The target was adenosylcobinamide kinase from Halobacillus: MEKPMLTVVIGGVRSGKSRTAEKAAADTGKHRLHYIAAGVDTDEEMRRRIHHHQKSRENSMHTWVLHEHPVRPSEASFPDGSVVLLDCLTTWATNEWMEMGGDGNVEALVTGMMDEMDRLSKRADQLIIVSNDLFSDAADHPPAIEEYLQLLGALHVKLVSMADYAYHMQFGHAQLKKGPSL

The starting design was a 68-residue minibinder: METVDEFVARLLAEYTPENEEGLSGHLALAYWLIENGIIDPDDPEEARAVGRYYRRIIDEIEARRRAR

Predicted complex (target, then binder):
């Protein structure tokens, strides 16, 4: 069994991060690709992005299977060895946070979400995680609660530490920040 | 050696209205903190402390938006 690959792509709303993540998934050569949408249609921009992704995928040489999992994305049903794109970490974190009532135990959320990502990574040949950039987004977040920012901070440093490749999007371009050409 | 305050100031100096949508500081900050030994991602308390840097940066960006 080949070693699973973890790629993290972070960028602002219109930074091209989803296109970069979709290209990375498509470059695997797999015909069927799996897309896990954490997004509930809670704002117009997120809903437009979901529609655009579905339309683009329907016109390509690859077939995307859409899974909608606001929480617990490891429950998505896909064959072992699949290429999986999780869109997106920030929305998923918000959903998990809100499911616990918005006053949750940050450590429990971090542990649970990292366990979910570990389970996905072990089933997938490649797991690609897209995360929004809170600094650049105008989208609403849970009230600026210290615990929520603690959650995101912990998730980001843990993901960067374990990822094989990490990109951030700047001015429409992907910048490789981790992932030596070894 | 660049301090955390100096790094955050450098990130914020790149913010302009023209590059607002293309600017990303999360990965750069997370990676910098690990690389410089400021944050051990395996220490739960240190990992959560990243949120204070996020708060600081978000507050500054929002203040700049209101001033426009």
């Amino acid at each position: 069994m080949e070693k699973p690959m973890l790629t993290v792509v972070i960028g602002g709303v219109r930074s091209g991060k989803s296109r970069t993540a979709e290209k990375a998934a498509a470059d695997t050569g797999k015909h069927r690709l799996h897309y896990i949408a954490a997004g509930v249609d809670t704002d117009e921009e997120m809903r437009r992005r979901i529609h655009h992704h579905q339309k683009s995928r329907e016109n390509s040489m690859h077939t995307w299977v859409l899974h909608e999992h606001p929480v617990r994305p490891s429950e998505a049903s896909f064959p072992d060895g699949s290429v999986v794109l999780l869109d997106c970490l920030t929305t998923w974190a918000t959903n998990e946070w809100m499911e616990m009532g918005g006053d949750g135990n940050v450590e429990a959320l971090v542990t649970g979400m990292m366990d979910e990502m570990d389970r996905l990574s072990k089933r997938a040949d490649q797991l690609i995680i897209v995360s929004n950039d809170l600094f650049s987004d105008a989208a609403d977040h849970p009230p600026a609660i210290e615990e929520y920012l603690q959650l995101l901070g912990a998730l980001h440093v843990k993901l960067v530490s374990m990822a094989d490749y990490a990109y951030h999007m700047q001015f429409g371009h992907a910048q490789l920040k981790k992932g030596p050409s070894l | 050696m660049e301090t955390v305050d100096e790094f955050v100031a450098r990130l914020l100096a790149e913010y302009t209205p023209e590059n607002e949508e293309g600017l990303s500081g999360h990965l750069a900050l997370a990676y910098w903190l690990i690389e410089n030994g400021i944050i051990d991602p395996d220490d739960p308390e240190e990992a959560r402390a990243v949120g204070r840097y996020y708060r600081r940066i978000i507050d500054e960006i929002e203040a700049r938006r209101r001033a426009r």

The site centred on a helical face of the target running from L149 to S161, flanked by the D133–F135 stretch and a strand around H168. The binder laid helices 2 and 3 across it, while the loop before helix 2 reached toward D133, H168 and F171. Residues numbered above 68 are always the target's, and lower numbers are the binder's unless marked otherwise. All structures and binding outcomes here were computed from modelled interfaces, not measured.

The first mutant combined N19I, Y31N and V50K. Loop residue N19 had rested on F171, Y31 in helix 2 on V160 and K178, and V50 in helix 3 on G153. After these edits, the binder showed a large loss in predicted affinity. No reliable pose emerged, so I can only suspect the lost aromatic ring or a lysine forced against the target helix.

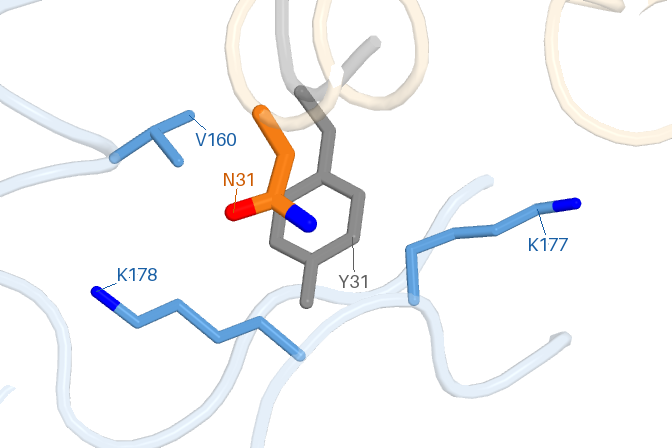
Y31N beside V160, K177 and K178, with the old side chain gray, the new one orange and target residues blue. Each close-up shows one of several predicted models, with close polar atoms joined by dashes; some don't hold up in repeat predictions, and the text doesn't count them.

G22E replaced a loop glycine that grazed M169, Q170 and F171, and I34V shortened a helix 2 residue lying against V157 and V160. For this pair, predicted binding was higher, and the mutant became the baseline. E22 met target R14 and F171, while V34 kept V157. A glutamate near an arginine may have helped, though neither edit was tested alone.

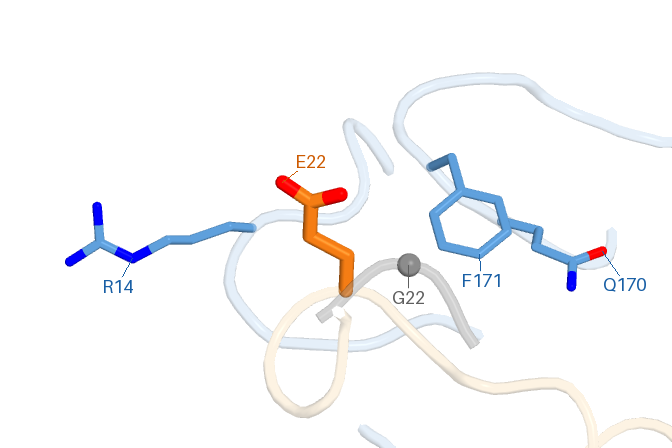
G22E with target R14, Q170 and F171.

Next came H26M, E35Y and R48P. In helix 2, H26 had touched D133 and F135, and E35 had no steady partner; R48 in helix 3 had contacted V106 and Q150 and formed a salt bridge with E107. With these edits present, the modelled hold tightened, and all three were carried forward. M26 nestled among D133, L134, F135, L152 and H156, P48 traded E107 for A154, and Y35 stayed free. Hydrogen bonds from S24 and G25 to D133 appeared, as did a D42–K158 salt bridge. Flexible methionine plausibly suited that largely hydrophobic pocket, but its contribution was not isolated.

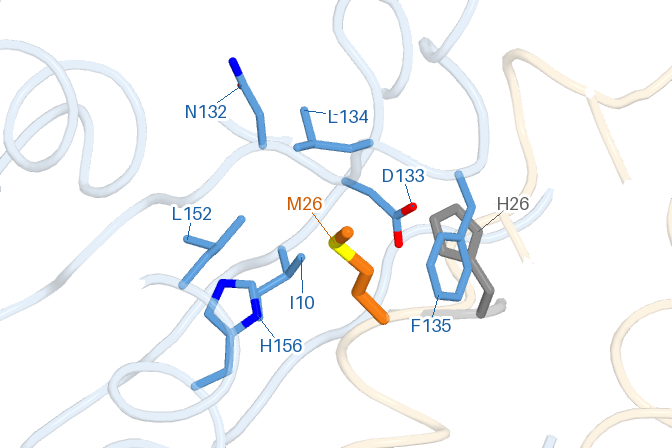
H26M among target D133, L134, F135, L152 and H156.

E21D, S24Y, W32I and P48L were made together. E21 had sat near the like-charged D140, S24 had hydrogen-bonded to D133 and H168, W32 had no steady contact, and P48 had touched V106, Q150 and A154. The binder lost predicted affinity relative to the baseline. D21 reached F171, but Y24 only skimmed the target and L48 lost A154. Losing serine's hydrogen bonds seems a likely cost.

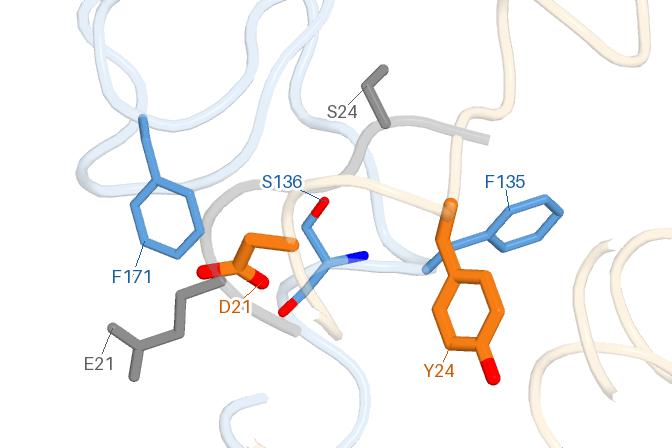
S24Y and E21D near target F135, S136 and F171, with the old binder overlaid on the new pose.

P48F and R55Y put aromatics into helix 3, where P48 had met V106, Q150 and A154, and R55 had leaned on L149 and bonded to the A144 backbone. Computed binding was far lower. F48 added E107 and V110 to its neighbours, but Y55 kept only L149, and the D42 salt bridge disappeared. The extra packing apparently could not repay the lost polar contacts.

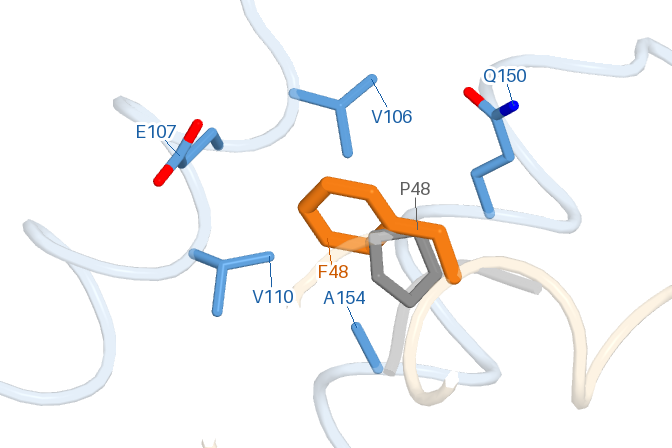
P48F against target V106, E107, V110, Q150 and A154.

M26Q, I39Y and I57W changed the pocket methionine, a loop isoleucine on V157 and a helix 3 isoleucine on F135. With them, the predicted hold loosened drastically. No dependable complex was found; a polar amide in the pocket or crowding by the larger rings could have been responsible.

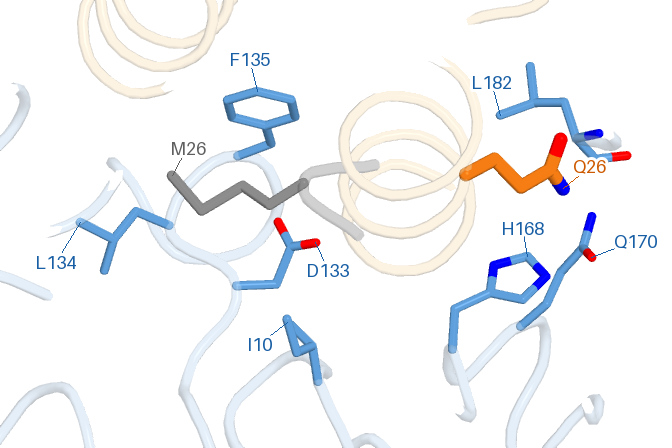
M26Q laid onto the baseline pose, near target D133, L134 and F135.

P48M replaced the proline beside V106, Q150 and A154, and Y54F altered a helix 3 tyrosine that lay on F135 and G153 and hydrogen-bonded to H156. After these edits, predicted affinity fell. F54 still packed, adding L152, but had no hydroxyl for H156, and M48 exchanged A154 for E107. The missing bond may have mattered, although the S24–D133 and D42–K158 links went too.

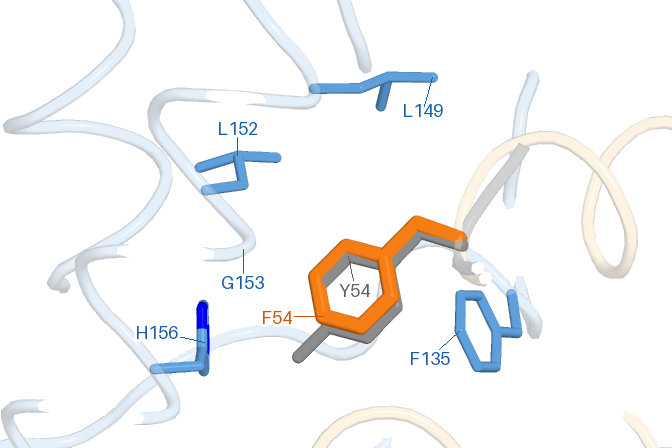
Y54F with target F135, L149, L152, G153 and H156.

S24V and Y54H changed the serine bonded to D133 and H168 and the tyrosine bonded to H156. For this mutant, modelled binding was much lower, and no pose could be trusted. Valine cannot replace serine's hydroxyl and histidine has less reach than tyrosine, so both anchors may have suffered.

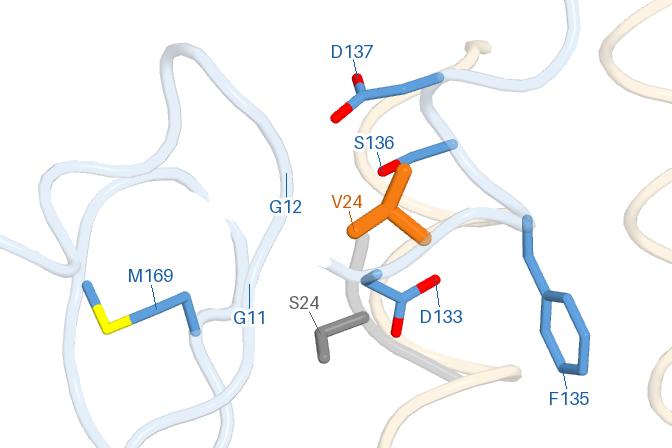
S24V laid onto the baseline pose, near target G11, G12, D133 and M169.

L11W, G25I and R65W followed. L11 in helix 1 had touched F135, the G25 backbone had bonded to D133, and R65 in helix 3 had brushed F135, S136, A138 and A139. With these in place, the computed hold loosened. I25 kept its backbone bond, but neither tryptophan found a firm partner. M26 lost L152, and L27 lost A166 and Y167, suggesting that added bulk unsettled the start of helix 2.

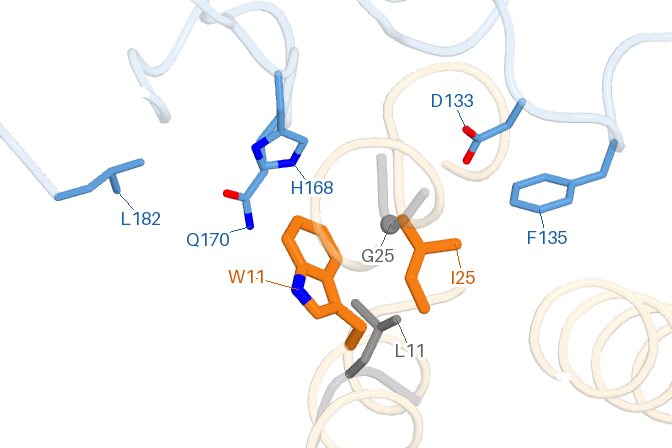
G25I and L11W with target D133, F135, H168 and Q170.

L11N made the leucine on F135 polar, and E20Q neutralised a loop residue just reaching S136. The binder showed a loss in predicted affinity. Q20 settled against S136, but N11 had no steady contact and S24 lost its bonds to D133 and H168. Perhaps the leucine had helped brace that loop.

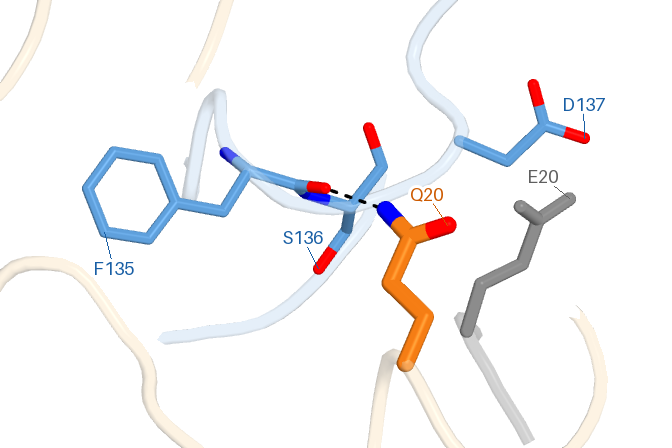
E20Q near target F135, S136 and D137, with the old binder overlaid on the new pose.

Y35F changed a residue with no steady partner, and P48I the proline on V106, Q150 and A154. Predicted binding was about steady, and the baseline stayed. F35 remained off the interface, while I48 swapped A154 for E107. The D42 salt bridge vanished here too, so neither it nor the proline appeared essential.

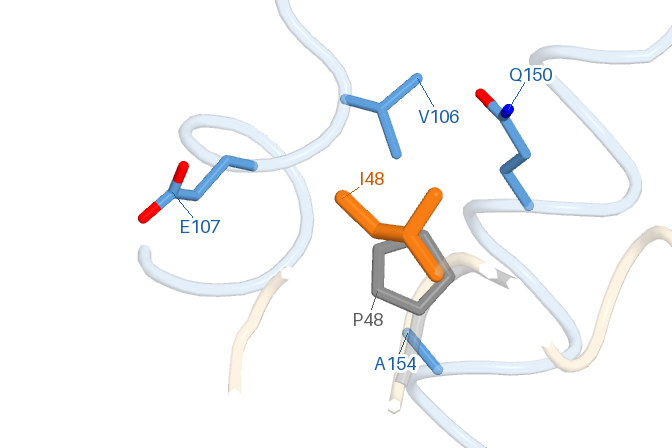
P48I beside target V106, E107, Q150 and A154.

E21W and E22W replaced the loop glutamates near D140 and against F171, respectively. With both tryptophans present, the modelled hold weakened. The binder shifted, with W21 grazing target G12 and W22 meeting H141, and S24 and G25 lost their hydrogen bonds. Any relief of charge repulsion was probably outweighed by displacing the loop.

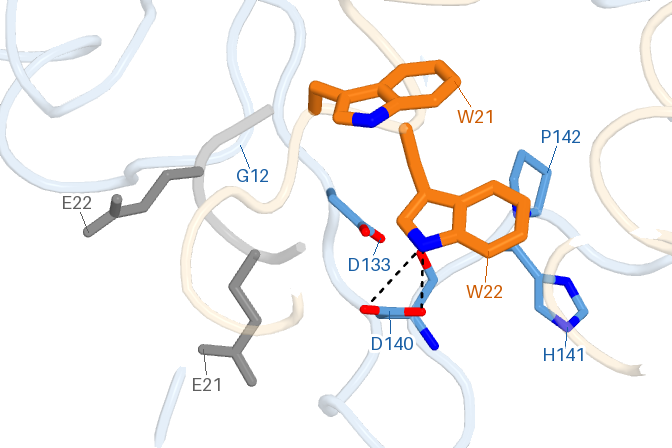
E21W and E22W near target G12, D140 and H141, with the old binder overlaid on the new pose.

Another mutant carried E14Q, T16S, E22G and E62K. E14 in helix 1 had skimmed Q170, loop residue T16 had no steady contact, E22 had rested on F171, and E62 in helix 3 had just reached A138 and A139. After these edits, the binder gained predicted affinity and became the new baseline. K62 lay against A138 and bonded to the backbones of A138 and H141, while the other new residues made little or no contact. Beside the restored glycine, L23 formed a backbone bond with S136. Lysine can donate hydrogen bonds to carbonyls where glutamate cannot, a plausible source of the gain, though a freer loop may have contributed.

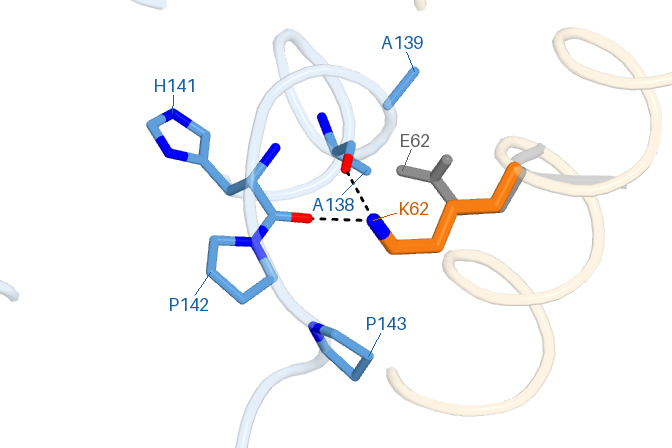
E62K with target A138, A139, H141, P142 and P143.

A47T, G51N and R65F all fell in helix 3. A47 had sat on A154, G51 had lightly touched L149 and Q150, and R65 by then contacted A139 and paired with D140. For this set, predicted binding was far lower, with no convincing pose. Crowding where the helices approached closely, or removal of the salt bridge, might explain it.

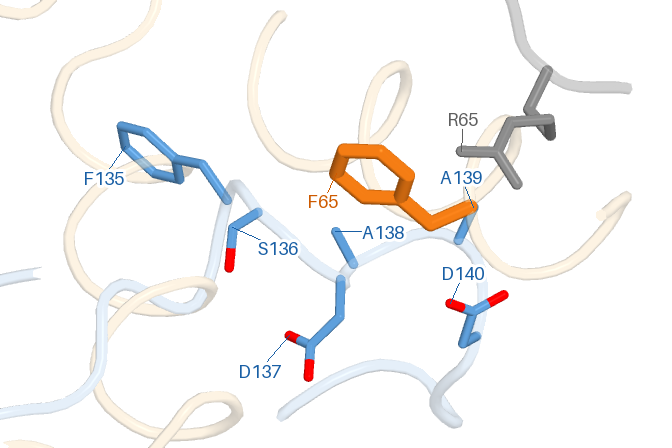
R65F laid onto the baseline pose, near target A138, A139 and D140.

M26E, V50L and R55W changed the pocket methionine, the valine on G153 and V157, and the arginine engaging A144, E146 and L149. With them present, the computed hold loosened greatly. E26 bonded to H156 and the L134 backbone but brought its negative charge close to D133. L50 kept the same partners, while W55 packed against H141, A144 and L149 without arginine's polar bonds. Both the repulsion and those lost bonds probably hurt.

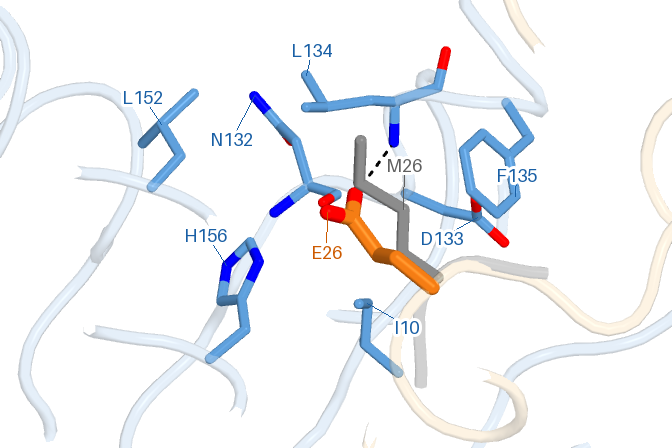
M26E among target D133, L134, F135, L152 and H156.

S24T, Y31S and P41Q came next. S24 had bonded to D133, H168 and M169, and Y31 had leaned on K178; loop residue P41 had covered V157, K158 and S161. After these edits, predicted affinity dropped sharply. Without a credible pose, the contacts could not show whether threonine's extra methyl or the loss of either ring was to blame.

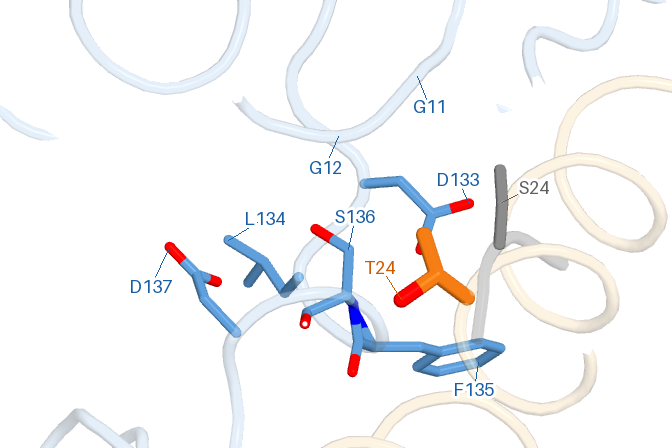
S24T laid onto the baseline pose, near target G11, G12, D133 and S136.

S24Y returned with P48N, replacing that same hydrogen-bonding serine and the proline on V106, Q150 and A154. Modelled binding was lower. Y24 kept only Q170, N48 made glancing contact, and G25 let go of D133. New backbone bonds from E21 and G22 apparently did not compensate, again suggesting that tyrosine was too large for the serine's niche.

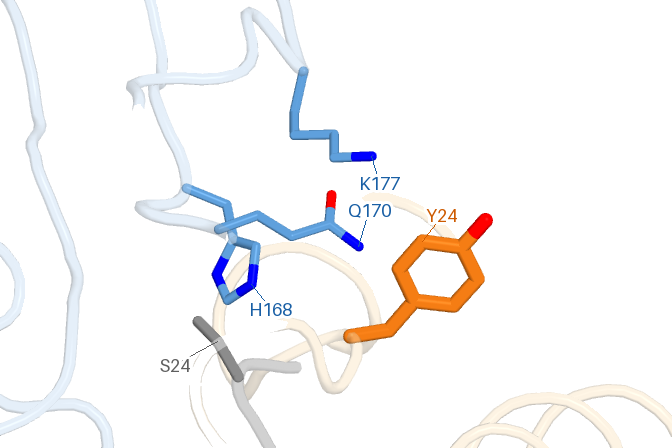
S24Y near target H168, Q170 and K177, with the old binder overlaid on the new pose.

A47V, P48S and I58G altered the alanine on A154, its neighbouring proline on V106, Q150 and A154, and a helix 3 isoleucine against F135, A138 and L149. With these edits, the predicted hold was far looser. V47 added V157, but S48 kept only Q150 and G58 had no steady contact. Glycine probably left a hydrophobic gap and weakened the helix, though the other edits may have shared the cost.

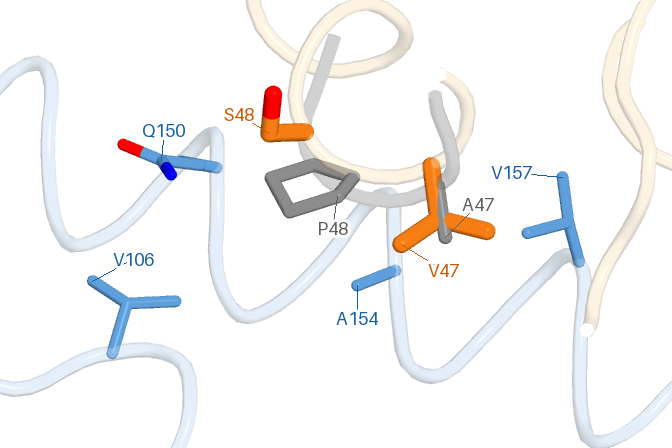
A47V and P48S with target V106, Q150, A154 and V157.

The best design overall came from the E14Q, T16S, E22G and E62K mutant, which also inherited H26M, I34V, E35Y and R48P. It was predicted to bind far better than the start, with a confidently modelled interface: METVDEFVARLLAQYSPENEEGLSGMLALAYWLVYNGIIDPDDPEEAPAVGRYYRRIIDEIKARRRAR

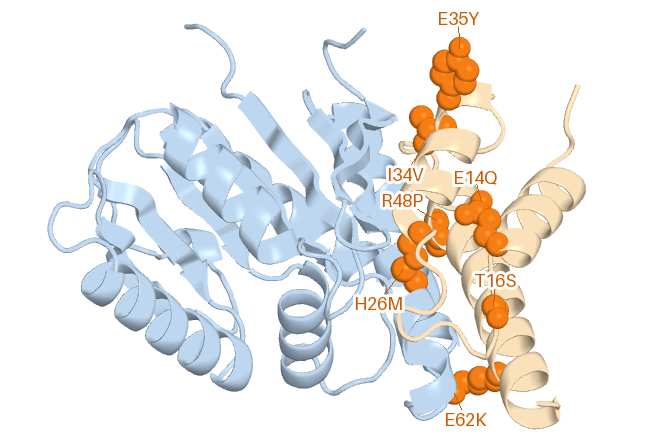
The final complex, with the target pale blue, the binder pale orange and side chains that differ from the start as orange spheres.

Because edits always came in groups, the preferences at single positions remain inferences. The predictions favored a hydrophobic centre: methionine at 26 among L134, F135, L152 and H156, leucine at 27 against the target's strands, and isoleucines at 57, 58 and 61 around F135. Along the target helix they favored compact side chains at 30, 34, 47 and 50, with tyrosine at 54 supplying both packing and a bond to H156. Position 48 accepted proline or isoleucine.

Around that centre, they favored precisely placed polar groups: a small serine at 24 beside glycine at 25 to engage D133, and basic residues at 55, 62 and 65 for the backbone carbonyls and acids from A138 to E146. They argued against bulk in the loop from 21 to 25, a polar amide or acid at 26, aromatics in place of the arginines at 55 and 65, and stripping the large side chains from 31 or 58.